An asparagine on a loop of elongation factor P 2 (efp2) from Mesorhizobium japonicum sits where the two chains of an antibody Fv meet, and both chains hydrogen-bond to it. Around it, this target offers a hydrophobic patch and a strand carrying a glutamate near an arginine.

Target sequence: MVKVIASSLRKGNVVDKDGKLYVILFAENIHPGKGTPVTQLDMRRIGDGVKVSERYRTTEQVERAYVEEREHTFLYADGEGFHFMNPETYDQVAVSEAVVGDAAPYLQEGMPVQVSQFNGIAISLVLPQRATFEVVETEPTTKGQTASSSYKPAVLSNGVRTAVPPHIAPGTRVVVMTADGSYVERAKD

Starting Fv: VH: QVQLVQSGAEVKKPGSSVKVSCKASGGTFDEYAISWVRQAPGQGLEWMGSIIPTFGTANYAKKFQGRVTITADESTSTAYMELSSLRSEDTAVYYCARVGWKGWSYYMDVWGQGTLVTVSS VL: SYELTQPPSVSVAPGQTARITCGANNIGSKSVHWYQQKAGQAPVLVVSSDSNRPSGIPERISGSNSGNTATLTISRVEAGDEADYYCQVFDHSWKHYVFGTGTKVTVL

In silico complex, binder last:
């Protein structure tokens, strides 16, 4: 076990709190103009999946568990889960749907993904921040809107529902955030 | 106090499969990992694989990959090990164990009573 | 893969000290765990992380690990210490648990 300051923790890190292991789902450092800086942690307990949210002073020491973190390449999904390959050893790792969670629709063949393992078992994934998908459904391009335009509903090629600017037509390739599917920009190809 | 209670002894024919159960009692099934270890008569301990029940995937020893399936049912606090294509050399006592950990090291701090599987013609 | 070698047997008189070795290249850089298995019983963890004793394990059982040898030491041996003893590591390269070959301790 290694003690670290709370502000150094990020998604995919594992902490030991009162003898239980938690994987960090979200970490944010908050620096108010007045008051004490804090770190907000959203975590999932490994044993039973219970989610907790806690605030720490940014300098508060937290016990960090050792987990193996390595880049893997996504291969495919089947009835047994999501399959990744270590590009250096060619060993394959199956990752459960529970671990992949809401990230599942954003996985693409060949995508580099950071995999965290505990006891040789995958416990978390970190995808690239952005990925490119085609818009398969949305309203036709709107002419005449020159002021601040509301985003319109769209469905991506991976099935994710999102919102896009009015000028995006069906068939357009767009870059989205893998965390929530939010539109970033048109793809440059 | 957590106890691991295993299913009873079994006699099997070559080519069949066996499924051994391991139920947590006196505590919760929210243990981080359950390992399966076997011991042939007069032989040492041999690790077969481990599972974290919440995640549902297993880490298998290379020797058994393709023949062993390790699963868990959180609702019944029960883990299972299924070994297929049985041979006479698979005759052993099969143990489940709870994994404890410190740093990067893992060990088995609570053991089931063992299940004798006999494979004979 | 990584292999852990133990002597097949150790004989010791009551009241004396038994030393059980677990040998492997550079084992001193790894954390070694020890199990006691009495005849007809499941193994019991007696030492974790080289030298940590679980609750209920007497002080006369201790462990050490350096260089190429980890050692389990049983001081003031009693008849109840007669058992098989196994060392164990987790191999991070193969993601495998590795058990030692086992040592039968006989109390004469």
């Amino acid at each position: 076990m290694v003690k670290v300051i709370a502000s150094s923790l990020r998604k995919g890190n594992v902490v030991d709190k009162d003898g239980k292991l938690y994987v960090i789902l979200f970490a944010e450092n908050i620096h108010p103009g007045k008051g004490t800086p804090v770190t907000q942690l959203d975590m999932r307990r490994i044993g039973d999946g219970v989610k907790v949210s806690e605030r720490y002073r940014t300098t508060e020491q937290v016990e960090r568990a050792y987990v193996e973190e390595r880049e893997h390449t996504f291969l495919y999904a089947d009835g047994e889960g999501f399959h990744f390959m270590n590009p250096e050893t060619y060993d394959q790792v199956a990752v459960s749907e529970a671990v992949v969670g809401d990230a599942a629709p954003y996985l693409q063949e060949g995508m580099p993904v950071q995999v965290s393992q505990f006891n040789g078992i995958a416990i978390s994934l970190v995808l690239p921040q952005r990925a490119t998908f085609e818009v398969v459904e949305t309203e036709p391009t709107t002419k005449g809107q020159t002021a601040s335009s509301s985003y319109k509903p769209a469905v991506l090629s991976n099935g994710v529902r999102t919102a896009v600017p009015p000028h995006i037509a069906p068939g357009t390739r767009v870059v989205v955030m893998t965390a929530d599917g939010s539109y970033v920009e048109r793809a440059k190809d | 106090q957590v106890q691991l209670v295993q299913s009873g002894a079994e006699v099997k024919k070559p080519g069949s499969s066996v499924k051994v159960s391991c139920k947590a009692s006196g505590g919760t099934f929210d243990e981080y990992a359950i390992s399966w270890v076997r011991q042939a008569p007069g032989q040492g301990l041999e690790w077969m694989g481990s599972i974290i029940p919440t995640f549902g995937t297993a880490n298998y020893a290379k020797k058994f990959q393709g023949r062993v399936t390790i699963t868990a049912d959180e609702s019944t606090s029960t883990a299972y090990m299924e070994l297929s294509s049985l041979r006479s050399e698979d005759t052993a006592v099969y143990y489940c164990a709870r994994v404890g950990w410190k740093g990067w090291s893992y060990y088995m701090d609570v053991w089931g009573q063992g299940t004798l599987v006999t494979v004979s013609s | 893969s990584y292999e852990l070698t133990q002597p097949p047997s150790v004989s010791v008189a009551p009241g004396q000290t038994a030393r059980i070795t677990c040998g492997a290249n550079n084992i001193g850089s790894k954390s070694v765990h020890w199990y006691q298995q009495k005849a007809g019983q499941a193994p019991v963890l007696v030492v974790s992380s080289d030298s940590n004793r679980p609750s209920g394990i007497p002080e006369r059982i201790s462990g050490s690990n350096s260089g190429n040898t980890a050692t389990l030491t049983i001081s003031r041996v009693e008849a109840g210490d007669e058992a098989d003893y196994y060392c164990q590591v987790f191999d991070h390269s193969w993601k495998h648990y590795v058990f030692g070959t086992g040592t039968k301790v006989t109390v004469l």

All structures and outcomes here are computed predictions rather than measurements, and real binding may differ. Numbering is sequential along each chain, and residues without a heavy-chain or light-chain label belong to the target. Each mutant is compared with the parent sequence, the best design up to that point.

The asparagine is N119, and we begin beside it with N to W at heavy-chain position 59, in CDR-H2. Heavy-chain N59 hydrogen-bonds to the backbone of N119 and rests against G120 and I121. With this substitution, the Fv is predicted to bind far less strongly. No reliable pose emerges, so we can only infer that the bulky indole fits poorly where a small amide meets the target backbone. The parent sequence stays.

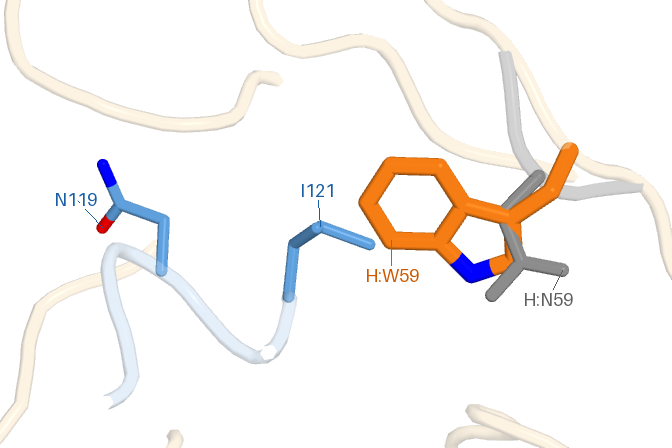
N to W at heavy-chain position 59 near target N119 and I121, with the old binder laid onto the new pose, the old side chain gray, the new one orange and target residues blue. The close-ups each come from a single predicted structure, whose polar contacts are dashed; the discussion ignores those that don't recur across predictions.

The next mutant pairs N to L at heavy-chain position 59 with F to L at light-chain position 90, in CDR-L3. Both original residues touch N119, the former by its hydrogen bond and the latter through its ring. Predicted affinity falls sharply, and neither substitution is kept. The complex cannot be modelled with confidence. Leucine is close to asparagine in size but has no side-chain hydrogen bond to offer, although either substitution could be responsible.

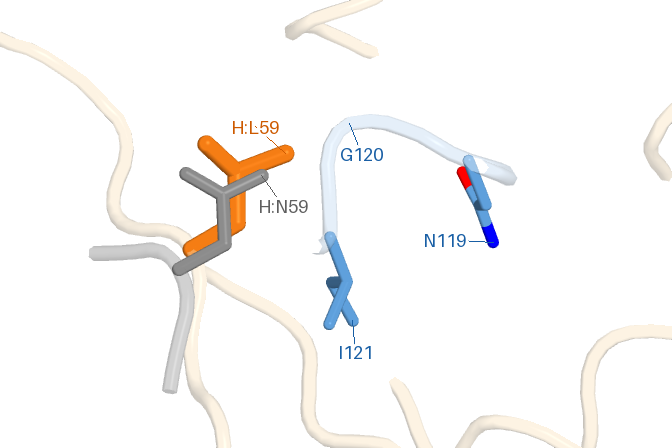
N to L at heavy-chain position 59, with target N119, G120 and I121.

At the same two contacts with N119, consider N to T at heavy-chain position 59 and F to Y at light-chain position 90. Modelled recognition of the target is probably poorer than in the parent sequence, which is retained. Heavy-chain T59 touches only I121, while light-chain Y90 hydrogen-bonds to the backbone of G120. That new bond may not repay the one lost to N119, but the two effects cannot be separated.

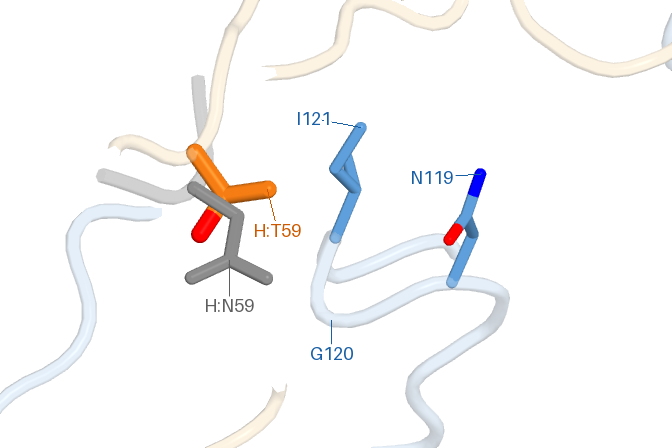
N to T at heavy-chain position 59, with target N119, G120 and I121.

Now take F to W at light-chain position 90 with W to S at light-chain position 94. The old phenylalanine lies against N119, and the old tryptophan has no lasting contact with the target. Swapped into the parent sequence, the pair boosts predicted binding and is carried forward. Light-chain W90 covers both N119 and G120, and heavy-chain S50 and V99 also engage N119. Light-chain K95 trades its salt bridge with E68 for a hydrogen bond to Q117. The larger ring plausibly encloses the loop better, though the serine may contribute indirectly.

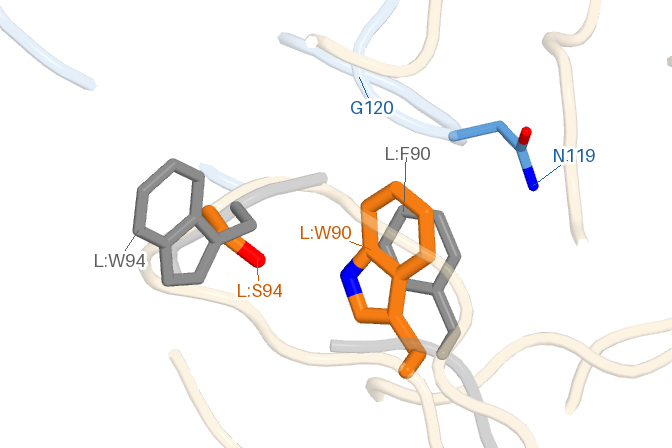
F to W at light-chain position 90 and W to S at light-chain position 94, with target N119 and G120.

In CDR-H1, A to K at heavy-chain position 33 replaces a methyl group that only grazes F118. So edited, the Fv is expected to bind far less strongly, and the alanine stays. There is no trustworthy pose to inspect. A long, charged side chain probably lacks room so near the target's aromatic ring, a reminder that little contact need not mean spare space.

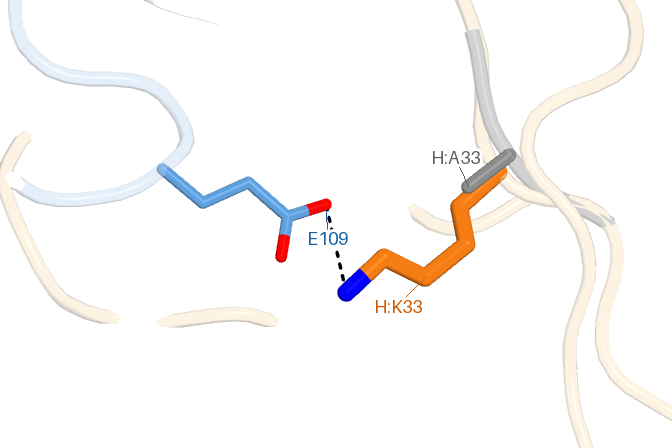
A to K at heavy-chain position 33, with target E109 and the old binder laid onto the new pose.

K to E at light-chain position 95 reverses the charge of a CDR-L3 residue that bonds to Q117 and touches G120. Predicted affinity is roughly maintained, and the parent sequence is unchanged. The glutamate forms a salt bridge with R70 and still touches G120, but it also presses against the like-charged E68. Attraction and repulsion may roughly cancel.

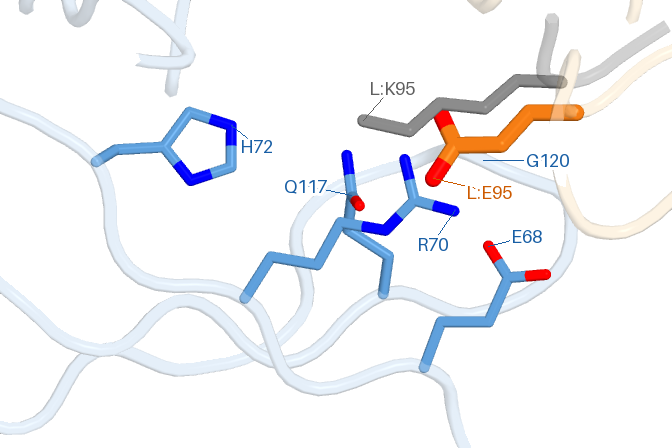
K to E at light-chain position 95, with target E68, R70, Q117 and G120.

K to M at light-chain position 95 replaces the same lysine, with its contacts to Q117 and G120, by an uncharged chain of similar length. Computed recognition improves over the parent sequence, and methionine is adopted. It lies against E68, R70, Q117 and G120, while light-chain H92 gains hydrogen bonds to E68 and R70. A likely explanation is that either charge has an unfriendly neighbour here, whereas a flexible, neutral side chain can settle against both.

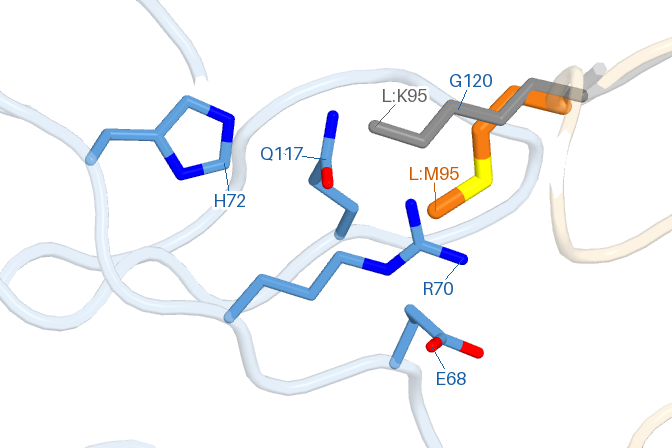
K to M at light-chain position 95, with target E68, R70, Q117 and G120.

In CDR-H3, W to I at heavy-chain position 104 removes an indole that leans on Y66. Placed in the parent sequence, this substitution impairs predicted binding and is dropped. Isoleucine reaches both Y66 and V67, but elsewhere heavy-chain E31 loses its salt bridge with K20 and heavy-chain I52 loses touch with I46. The broad ring may help seat the whole Fv in a way that a branched aliphatic group does not.

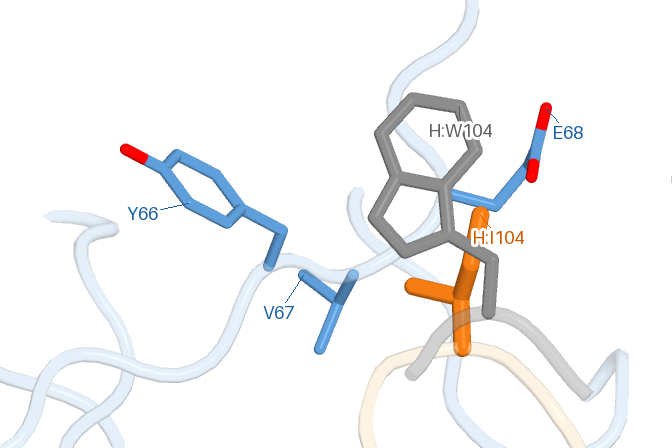
W to I at heavy-chain position 104, with target Y66, V67 and E68.

H to Q at light-chain position 92 alters the CDR-L3 residue that hydrogen-bonds to E68 and, through its own backbone, to R70. With this change, the Fv is predicted to bind less strongly, so histidine remains. Glutamine preserves both bonds, and the local contacts do not explain the result. Distant shifts may matter, since heavy-chain S50 loses its bond to N119 and heavy-chain E31 approaches the like-charged D48.

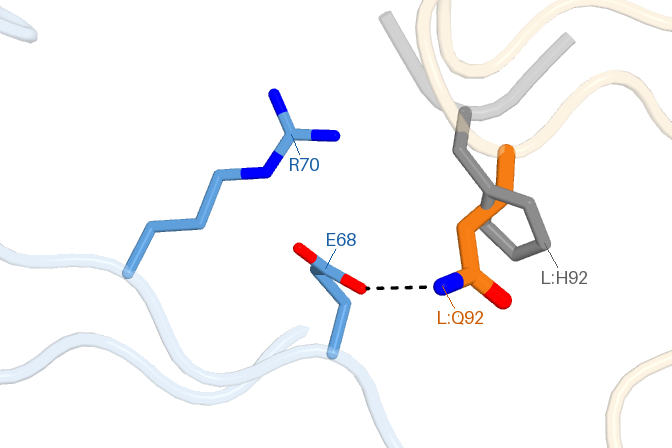
H to Q at light-chain position 92, with target E68 and R70.

N to F at heavy-chain position 59 returns to the amide that bonds to the N119 backbone and, in this parent sequence, touches G120. The mutant's computed affinity decreases, and it is set aside. The Fv adopts a different pose, with the phenylalanine against I121. As with the other replacements here, losing a well-placed hydrogen bond is a plausible cause.

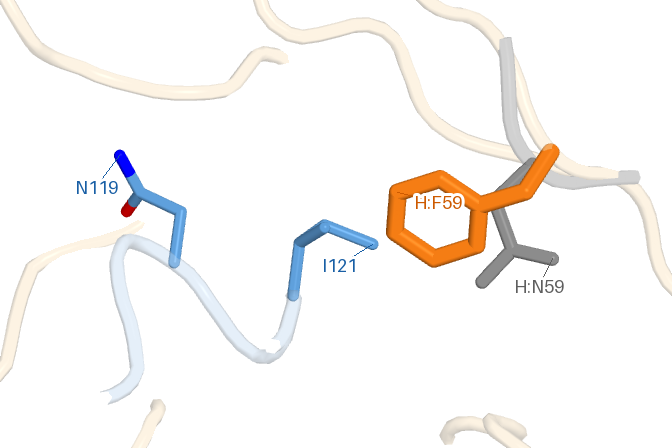
N to F at heavy-chain position 59, with target N119 and I121 and the old binder laid onto the new pose.

H to R at light-chain position 92 again replaces the histidine bonded to E68 and R70. In this mutant, predicted recognition is better than in the parent sequence, and arginine is carried forward. Its backbone keeps the bond to R70 while its side chain forms a salt bridge with E68, and heavy-chain W104 extends its contact to V67 and E68. Since histidine and glutamine also hydrogen-bond to E68, the advantage probably comes from a full positive charge.

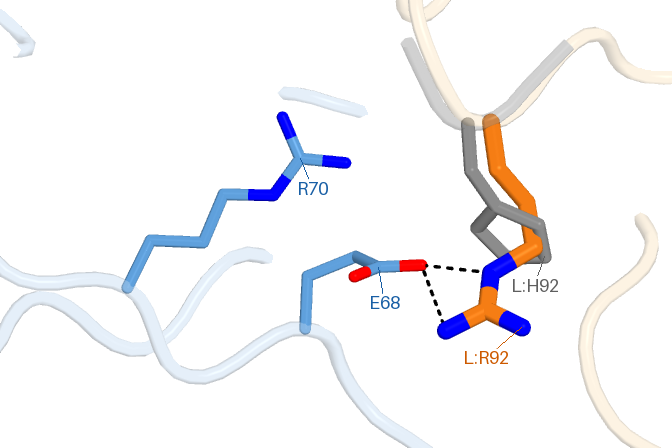
H to R at light-chain position 92, with target E68 and R70.

Next, W to H at heavy-chain position 104 accompanies W to Q at light-chain position 90. The former tryptophan spans Y66, V67 and E68, and the latter covers N119 and G120. Introduced together, the substitutions severely impair modelled binding, and both tryptophans stay. The Fv finds no dependable placement. Smaller, more polar side chains presumably give up too much packing surface, but we cannot say which loss matters more.

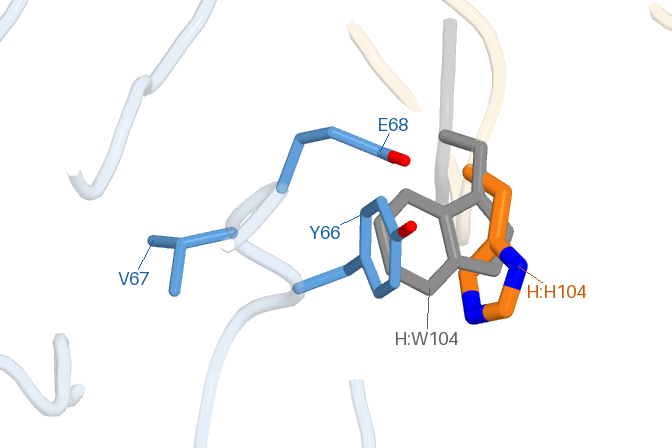
W to H at heavy-chain position 104, with target Y66, V67 and E68.

F to Q at heavy-chain position 55 changes a CDR-H2 residue whose ring sits among R44, I46, V99 and I123 and whose backbone bonds to S96. The edited Fv is expected to bind about as strongly, and the parent sequence stands. Glutamine retains the backbone bond and the contact with I123, while heavy-chain Y32 picks up contacts with L21, G47 and F118. These may compensate, or the ring may contribute less than its surroundings suggest.

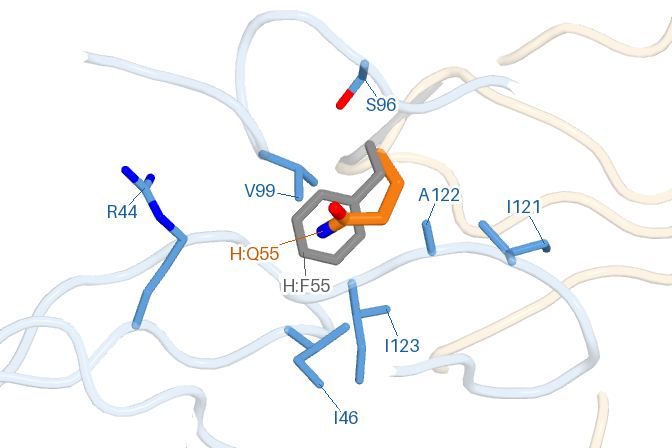
F to Q at heavy-chain position 55, with target R44, I46, S96, V99 and I123.

Next door, T to K at heavy-chain position 54 replaces a small residue lying against G47 and D48. Predicted affinity decreases, and threonine is kept. Lysine touches G47, D48 and G49 and makes a backbone-to-backbone bond with G47. However, heavy-chain I52 loses contact with F118, heavy-chain V99 with N119, and light-chain W90 with G120. The local gain seems to come at the expense of the grip on the central loop.

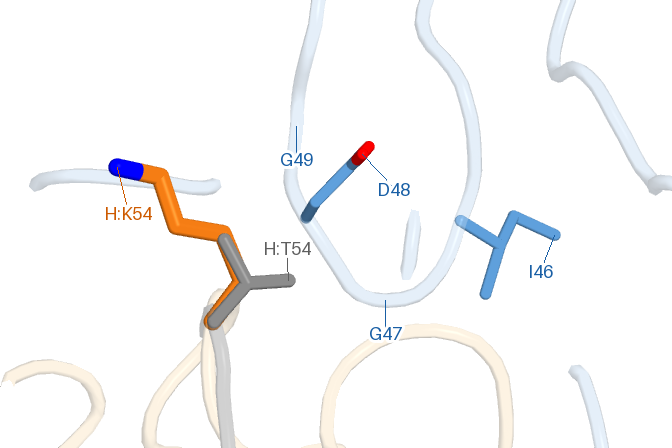
T to K at heavy-chain position 54, with target I46, G47, D48 and G49.

The best design overall carries F to W at position 90, H to R at position 92, W to S at position 94 and K to M at position 95, all in the light chain. It is predicted to bind far better than the starting Fv, and its interface is modelled with confidence.

Final Fv: VH: QVQLVQSGAEVKKPGSSVKVSCKASGGTFDEYAISWVRQAPGQGLEWMGSIIPTFGTANYAKKFQGRVTITADESTSTAYMELSSLRSEDTAVYYCARVGWKGWSYYMDVWGQGTLVTVSS VL: SYELTQPPSVSVAPGQTARITCGANNIGSKSVHWYQQKAGQAPVLVVSSDSNRPSGIPERISGSNSGNTATLTISRVEAGDEADYYCQVWDRSSMHYVFGTGTKVTVL

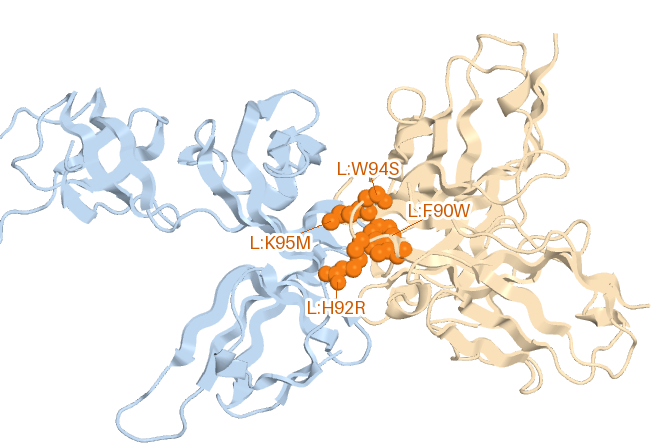
The whole final complex, with the target pale blue, the binder pale orange and the side chains that differ from the start as orange spheres.

The predictions favor a binder that encloses the target's N119 and G120. Heavy-chain N59 and Y106 hydrogen-bond to the N119 backbone, light-chain Y97 bonds to its side chain, and light-chain W90 supplies a broad ring, although its benefit is seen only alongside light-chain S94. Facing E68 and R70, they favor a positive charge at light-chain position 92 and a flexible, neutral side chain at light-chain position 95. A large aromatic at heavy-chain position 104 suits the surface around Y66. Heavy-chain I52 and W101, never varied here, cover the hydrophobic patch around F118, while heavy-chain position 55 accepts either phenylalanine or glutamine.

The same predictions argue against replacing the amide at heavy-chain position 59, placing lysine at heavy-chain position 33 or 54, using glutamine at light-chain position 92, or shrinking heavy-chain W104, alone or together with light-chain W90. They also suggest that extra contacts at the rim are a poor trade for a looser hold on the target's N119 loop.